Interviewer: The target is an anti-sigma factor antagonist: MSLTKSISADAATLTIHIKGKFDFNLVQSFRQAYAQIDKSITKVIIDLRETDYMDSSALGMLLNMQKSIDTQVNKFEISNCQPQLKKILQISRFDKKFDIN
The starting minibinder is: SFEEILVKNPEKQFKKLSSPEFKKLYKSFKKQIDEIHEKGGSAAEFDAVADKIEKAAEKIMDEGPSDDNILAAGLLLGLIVYIAVLQQ

A model of the two together, with the target as the first chain:
């Protein structure tokens, strides 16, 4: 599975795991991952540990997710970024809306 | 490299973009960046264009979650990466 999700033990954090290519082919699966989130969810983590490709459509998908659920979710994180990817996200000014680890 | 993909190969995303208005907007910003670069422009000139691009991407996303809006906003954010590459 190129996209999987998990919920933390306290039910407050949704983590979306992207494996392989983070591109527009995932747009429907990505939307579905946060479409009917439980009301207990207040934090979302995008885990990129296994992501080896990302293009500009992924930047748009991340922004769209943040805008779609920011009335309920107040902490957004992108985690396990390769150093080059972390730099790109900071250059693209994503650190204004996401904690990038 | 992620920089290379975001900067050199936007064509897949651009081809999927259906709006002629978003295509024109992307090309207009790309032209502005290239003109600044050709003239040996300052960091301040690049920052001003990057600010305009960021605002445009936010505005597109505020208009709705359509596939075209996602692609267009993403392509515009990729131009901010392009600016950074040109300044290296």
């Amino acid at each position: 599975m190129s996209l999987t999700k998990s919920i933390s033990a306290d039910a407050a954090t949704l983590t979306i795991h992207i494996k392989g290519k983070f591109d527009f082919n995932l747009v429907q699966s990505f939307r579905q991952a946060y479409a009917q989130i439980d009301k207990s969810i207040t934090k979302v983590i995008i885990d990129l540990r296994e992501t080896d490709y990302m293009d500009s459509s992924a930047l748009g998908m991340l922004l769209n997710m943040q805008k779609s659920i920011d009335t309920q979710v107040n902490k957004f994180e992108i985690s396990n970024c390769q150093p080059q990817l972390k730099k790109i996200l900071q250059i693209s000014r994503f650190d204004k809306k996401f904690d990038i680890n | 490299s992620f920089e290379e993909i975001l900067v050199k190969n936007p064509e897949k995303q651009f081809k999927k973009l259906s709006s002629p208005e978003f295509k024109k907007l992307y090309k207009s910003f790309k032209k502005q960046i290239d003109e600044i670069h050709e003239k040996g422009g300052s960091a301040a000139e690049f920052d001003a264009v990057a600010d305009k691009i960021e605002k445009a991407a936010e505005k597109i996303m505020d208009e709705g979650p359509s596939d075209d809006n996602i692609l267009a906003a993403g392509l515009l954010l990729g131009l901010i990466v392009y600016i950074a590459v040109l300044q290296q």

Designer: Every structure and binding outcome here is a computed prediction, not a measurement.

Interviewer: Binder Q13, in helix 1, hydrogen-bonds to and rests against target D55. Does Q13S push predicted affinity up or down?

Designer: Neither, it seems. Serine only grazes target S56, so that hydrogen bond looks dispensable. The starting design remains the incumbent.

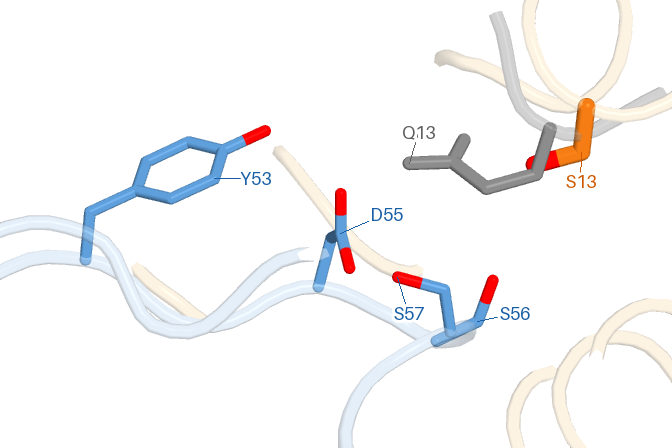
Q13S near target D55 and S56, with the old side chain gray, the new one orange and target residues blue. Throughout, dashed lines are the polar contacts of just the one model drawn; the text follows the consensus of the predictions, so the two can differ.

Interviewer: Will Q13F with E3S, replacing a glutamate that lies against target I88, strengthen modelled binding?

Designer: No, it stays about as strong. F13 skims target D55 and S3 skims I88, suggesting neither original contact is essential.

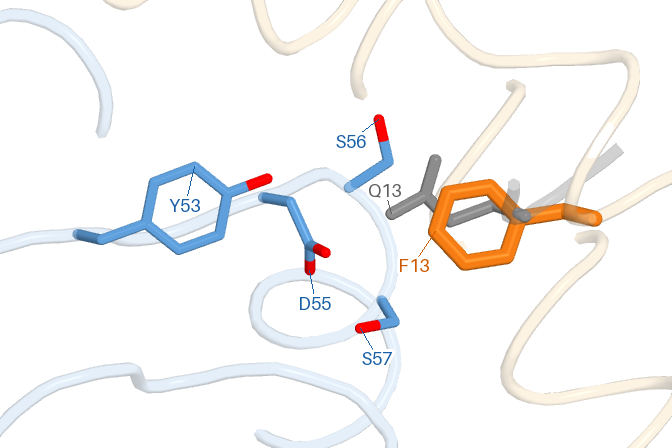
Q13F near target Y53 and D55.

Interviewer: Binder F2 nestles among target D52, Y53, M54, Q82, Q84, L85 and I88; F14 has no lasting contact. Evaluate F2L with F14L: better, worse or equivalent?

Designer: A better predicted binder, and the new incumbent. L2 retains only target Q84, L14 stays clear, and binder V81 gains target I91. These contacts don't explain the improvement, and neither replacement can be credited alone.

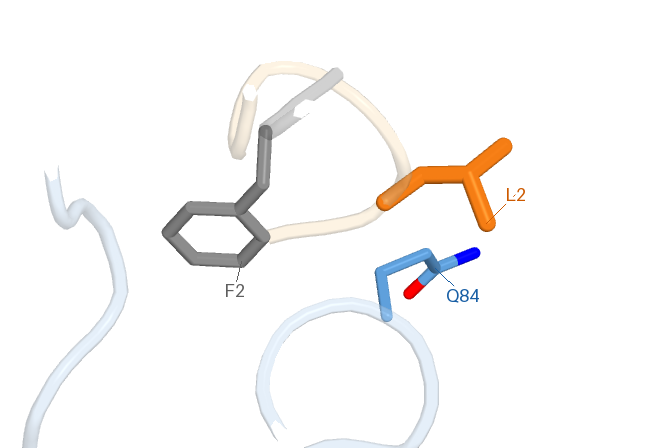
F2L beside target Q84, with the old binder laid onto the new pose.

Interviewer: Binder V7 makes no regular contact, and Q13 still bonds to target D55. Might V7K with Q13G weaken predicted binding?

Designer: Yes, it is weaker. Neither new residue engages the target, and binder L2 leaves target Q84. Since serine and phenylalanine were tolerated at 13, glycine may be loosening the helix, though K7 could contribute.

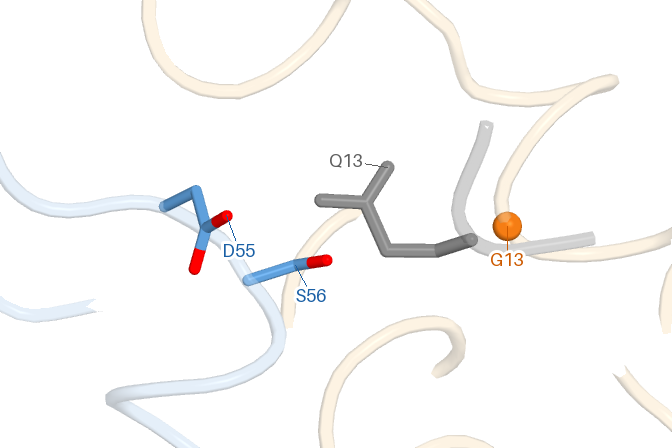
Q13G near target D55 and S56.

Interviewer: Now L2I, L6N, D67S and L77V. L2 meets target Q84, and L6 brushes M54 and I88. In helix 4, D67 contacts target F24 and salt-bridges R31, while L77 covers L59 and F94. Stronger or weaker than the incumbent?

Designer: Weaker, as modelled. The binder's N-terminus forms backbone hydrogen bonds with target T51, D52 and M54, suggesting rearrangement. S67 loses the salt bridge and V77 shifts to target S92. Any of these could be responsible.

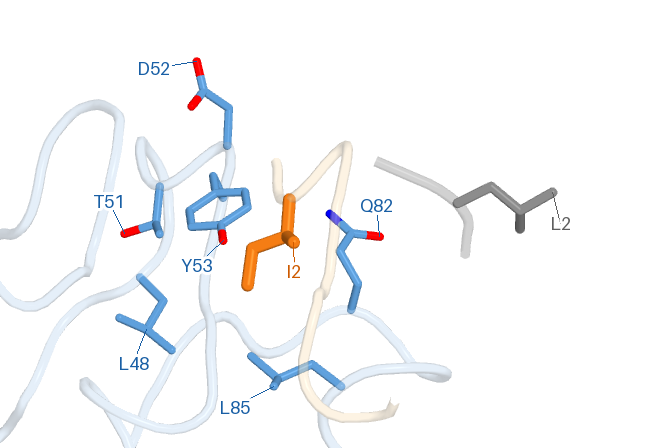
L2I near target T51, D52 and L85, with the old binder laid onto the new pose.

Interviewer: Does L2N alone, at that contact with target Q84, move predicted affinity up or down?

Designer: Neither, apparently. Asparagine reaches target Q84 and L85, so this position seems not to need a hydrophobic residue.

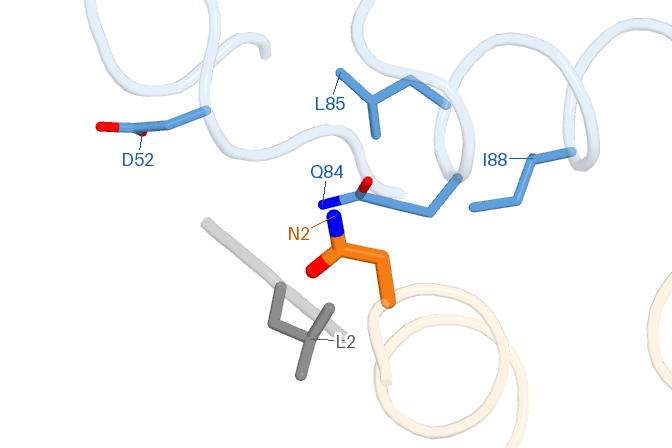
L2N near target Q84 and L85, with the old binder laid onto the new pose.

Interviewer: In helix 3, A50 grazes target R93 and E58 salt-bridges K67 and K97. Will A50D and E58W, plus L2S and Q13H at the Q84 and D55 contacts, strengthen modelled binding?

Designer: No, they weaken it. S2 meets target I88 and H13 skims the D55 region. D50 pairs with target R93, but binder D51 stops doing so. W58 lies against target L63 and K97 without salt bridges; losing that charge pairing is one plausible cause.

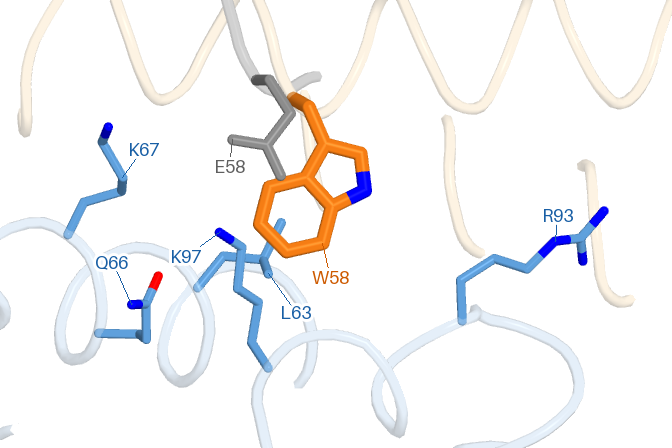
E58W among target L63, K67 and K97.

Interviewer: Binder E54 salt-bridges target R93 and K96, and A84 touches target I91. How do you evaluate E54H with A84V?

Designer: A worse predicted binder. H54 rests on target R93 without either salt bridge, and V84 still meets I91. Lost charge pairing or crowding by valine could explain it.

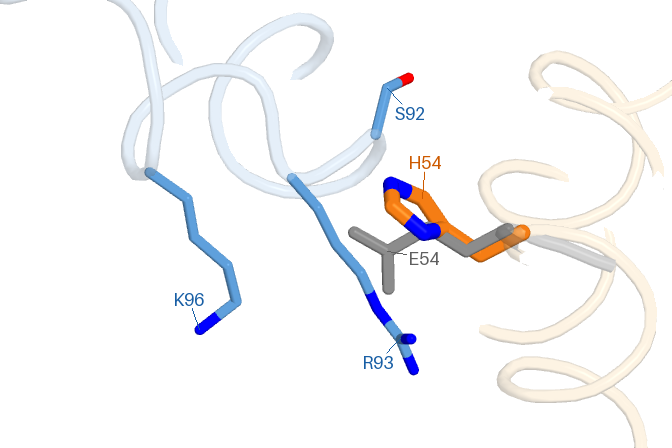
E54H near target R93 and K96.

Interviewer: Binder M61 contacts target L63 and N64, P65's backbone bonds to target R31, and S19 has no steady partner. Might M61I, P65D and S19N, with Q13L at the D55 contact, weaken predicted binding?

Designer: It is stronger, in fact, and all of them enter the incumbent. I61 adds target K67, D65 keeps the backbone bond, L13 skims D55 and N19 stays clear. Binder E58 settles against target L63 and K67, and binder D67 bonds to target Q28. Snugger packing around helix 3 may help, but no replacement is isolated.

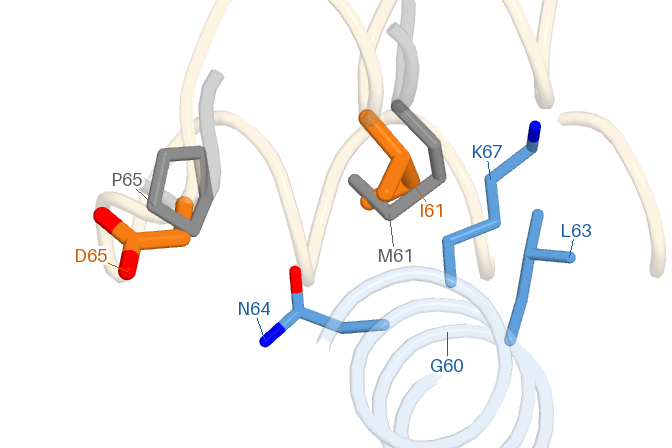
M61I and P65D, with target L63, N64 and K67.

Interviewer: Binder N9, in helix 1, has no lasting contact. Is N9Q predicted to be stronger or weaker?

Designer: Neither. The longer side chain reaches target Y53, apparently to little benefit.

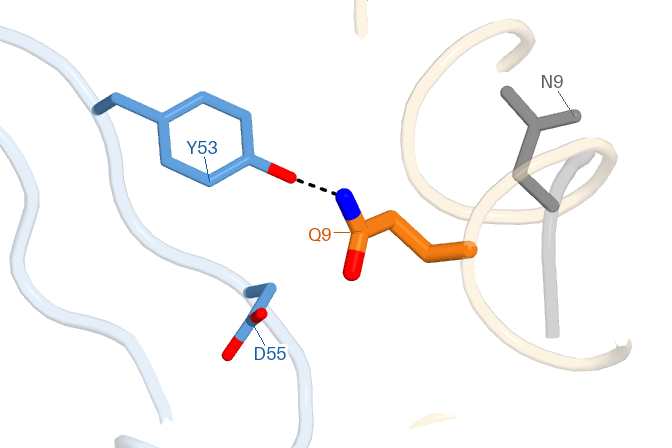
N9Q near target Y53 and D55.

Interviewer: Neighbouring P10 also lacks a steady partner. Does P10M send predicted affinity up or down?

Designer: Up, and it joins the incumbent. Methionine only brushes target S56, but binder L13 now rests on target D55 and binder E54 on R93. Proline lacks a backbone amide hydrogen, so removing it may let helix 1 sit better.

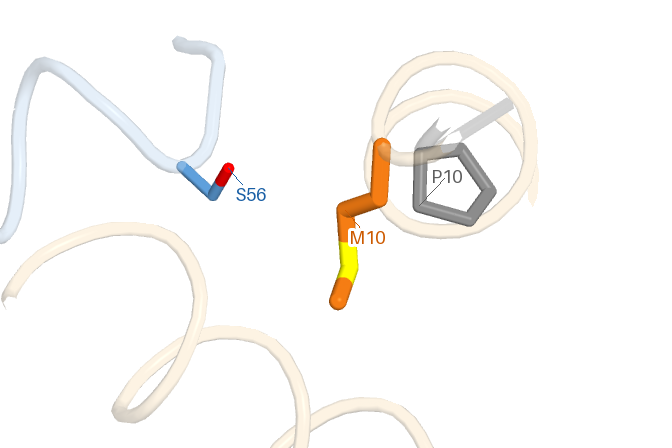
P10M near target S56.

Interviewer: Binder L6 contacts target D55, S56 and I88; L77 covers L59 and F94; I80 grazes I91, S92 and R93; L14 stays clear. Will L6F, L14V, L77F and I80M strengthen modelled binding?

Designer: No, it is about as strong. F6 adds target M54, F77 adds L63 and K97, and M80 leans on S92 and R93. Binder E54 and E58 lose some packing, perhaps offsetting the additions.

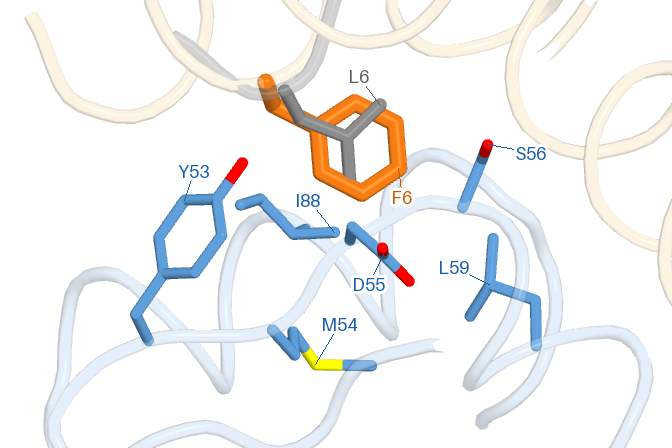
L6F among target M54, D55, S56 and I88.

Interviewer: Binder D47, in helix 3, scarcely reaches target R93. Your evaluation of D47Q?

Designer: Equivalent, by prediction. Glutamine is just as peripheral, so this charge probably matters little.

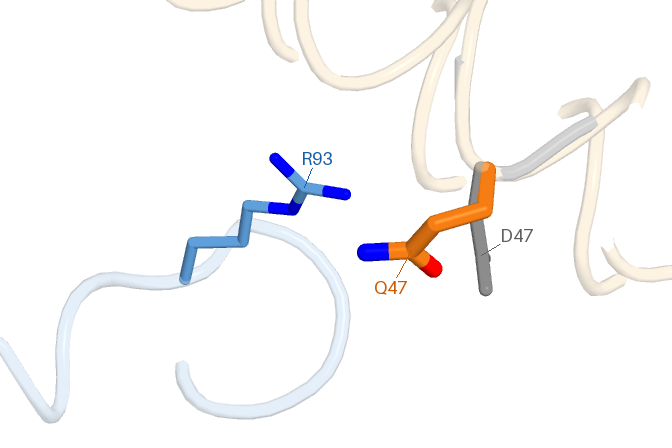
D47Q near target R93.

Interviewer: Might L77V alone, shrinking the residue over target L59 and F94, weaken predicted binding?

Designer: Not weaker, just equivalent. Valine keeps target L59 and trades F94 for S92. The site seems to accept different hydrophobic sizes, and this replacement alone probably doesn't explain the earlier loss.

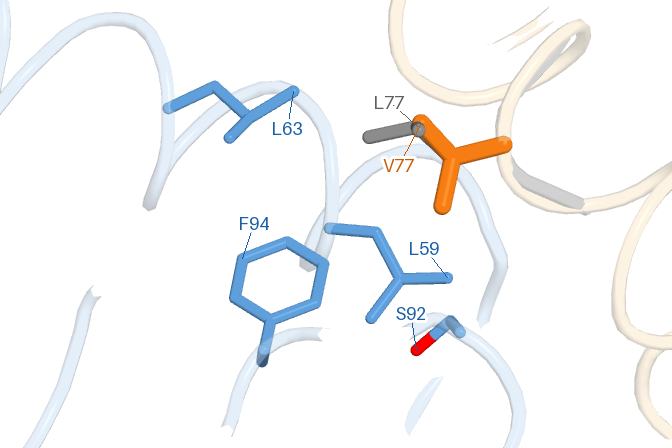
L77V near target L59, S92 and F94.

Interviewer: Consider A50L, S66A, D67E and G74M. A50 grazes target R93, S66 grazes R31, and D67 bonds to Q28 and R31. G74, in helix 4, lightly touches target S56, S57, L59 and G60. Stronger or weaker?

Designer: Far weaker in the prediction, with no reliable placement from which to read contacts. Glycine may permit a close approach that methionine blocks, though the other replacements cloud this.

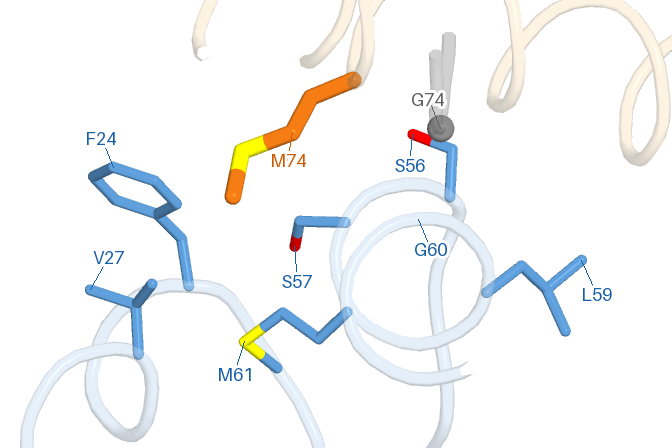
G74M near target S56, S57, L59 and G60.

Interviewer: And G74H at that spot, with I61H against target L63, N64 and K67: predicted affinity up or down?

Designer: Far down, with the binding arrangement uncertain. Bulk at 74 is again suspect, although histidine at 61 could also disrupt packing.

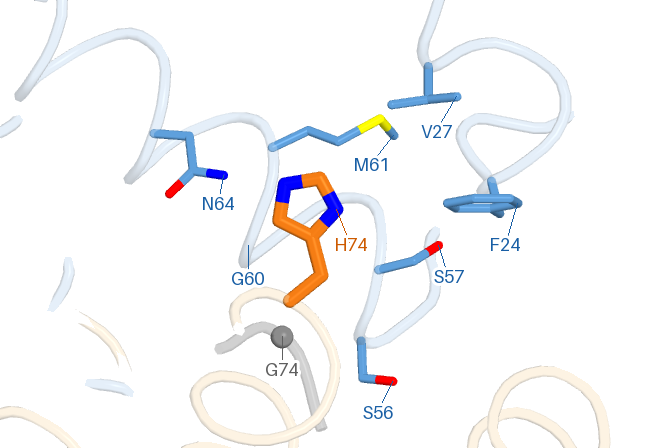
G74H near target S56, S57 and G60.

Interviewer: Binder E54 salt-bridges target R93, K96 and K97, D62 pairs with K67, D67 bonds to Q28 and R31, and Q88 has no steady partner. Will E54W, D62Q, D67Y and Q88D strengthen modelled binding?

Designer: No, it is about as strong. W54 spreads across target L63, R93, F94, K96 and K97 and hydrogen-bonds to S92's backbone. Y67 lies on target V27 and R31, while Q62 only skims K67. Binder D47 and E58 gain salt bridges to target R93 and K67. These and the aromatic packing may offset the lost pairs.

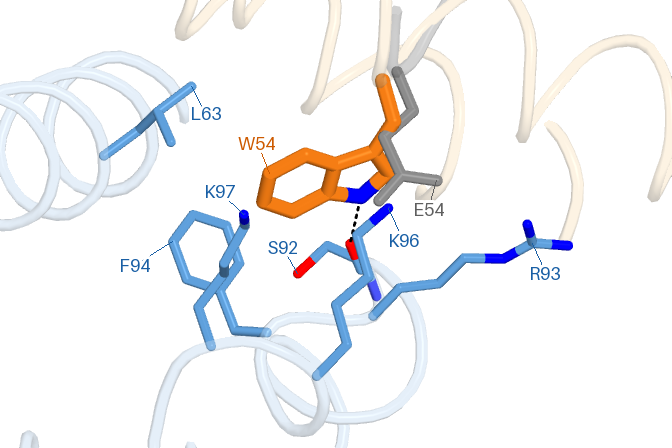
E54W among target R93, F94, K96 and K97.

Interviewer: Binder D47 grazes target R93, A73 grazes G60, G74 faces the S56–G60 stretch, and L77 covers L59 and F94. Evaluate D47Y, A73Q, G74E and L77W.

Designer: A far worse predicted binder, with no dependable pose. Every design that enlarges G74 fares this way, suggesting crowding, though none changes it alone.

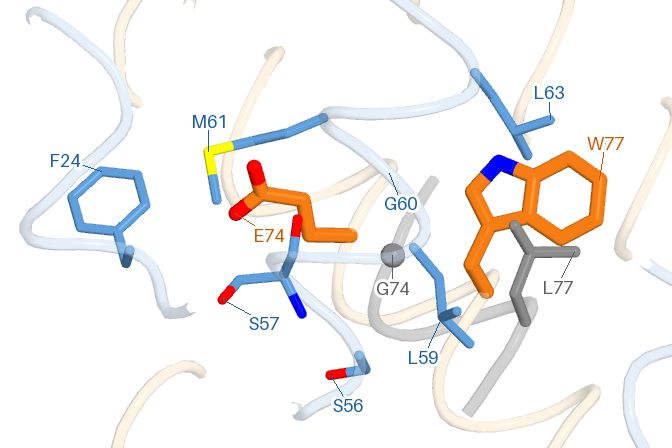
G74E and L77W near target S56, L59, G60 and L63.

Interviewer: Which design is best overall?

Designer: The incumbent carrying F2L, P10M, Q13L, F14L, S19N, M61I and P65D, which has a confidently modelled interface and far better predicted binding than the start.

Its sequence is: SLEEILVKNMEKLLKKLSNPEFKKLYKSFKKQIDEIHEKGGSAAEFDAVADKIEKAAEKIIDEGDSDDNILAAGLLLGLIVYIAVLQQ

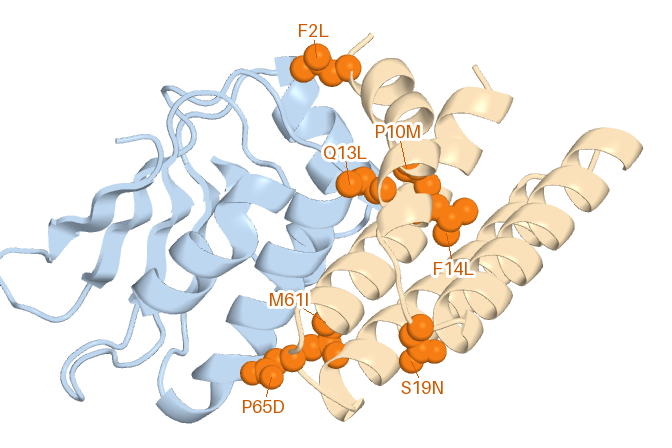
The final complex, with the target pale blue, the binder pale orange and side chains that differ from the start as orange spheres.

Interviewer: What does this target want from a binder?

Designer: The predictions favor a close-fitting hydrophobic helix 4: binder I70 against target V27, G60 and M61, L71 on F24, L77 on L59 and F94, and V81 and A84 on I91. Position 77 allows some variation in size, but 74 is best left as glycine.

Around that core, they favor acidic binder residues at 51, 54, 58, 62 and 67, facing target R93, K96, K97, K67 and R31, with isoleucine at 61 against target L63. Aromatics at 54 and 67 appear tolerable when packing and other salt bridges compensate.

In helix 1, binder L6 and L13 rest on target D55, and methionine is favored over proline at 10. The predictions caution against glycine at 13, giving up salt bridges without compensation and, above all, bulk at 74.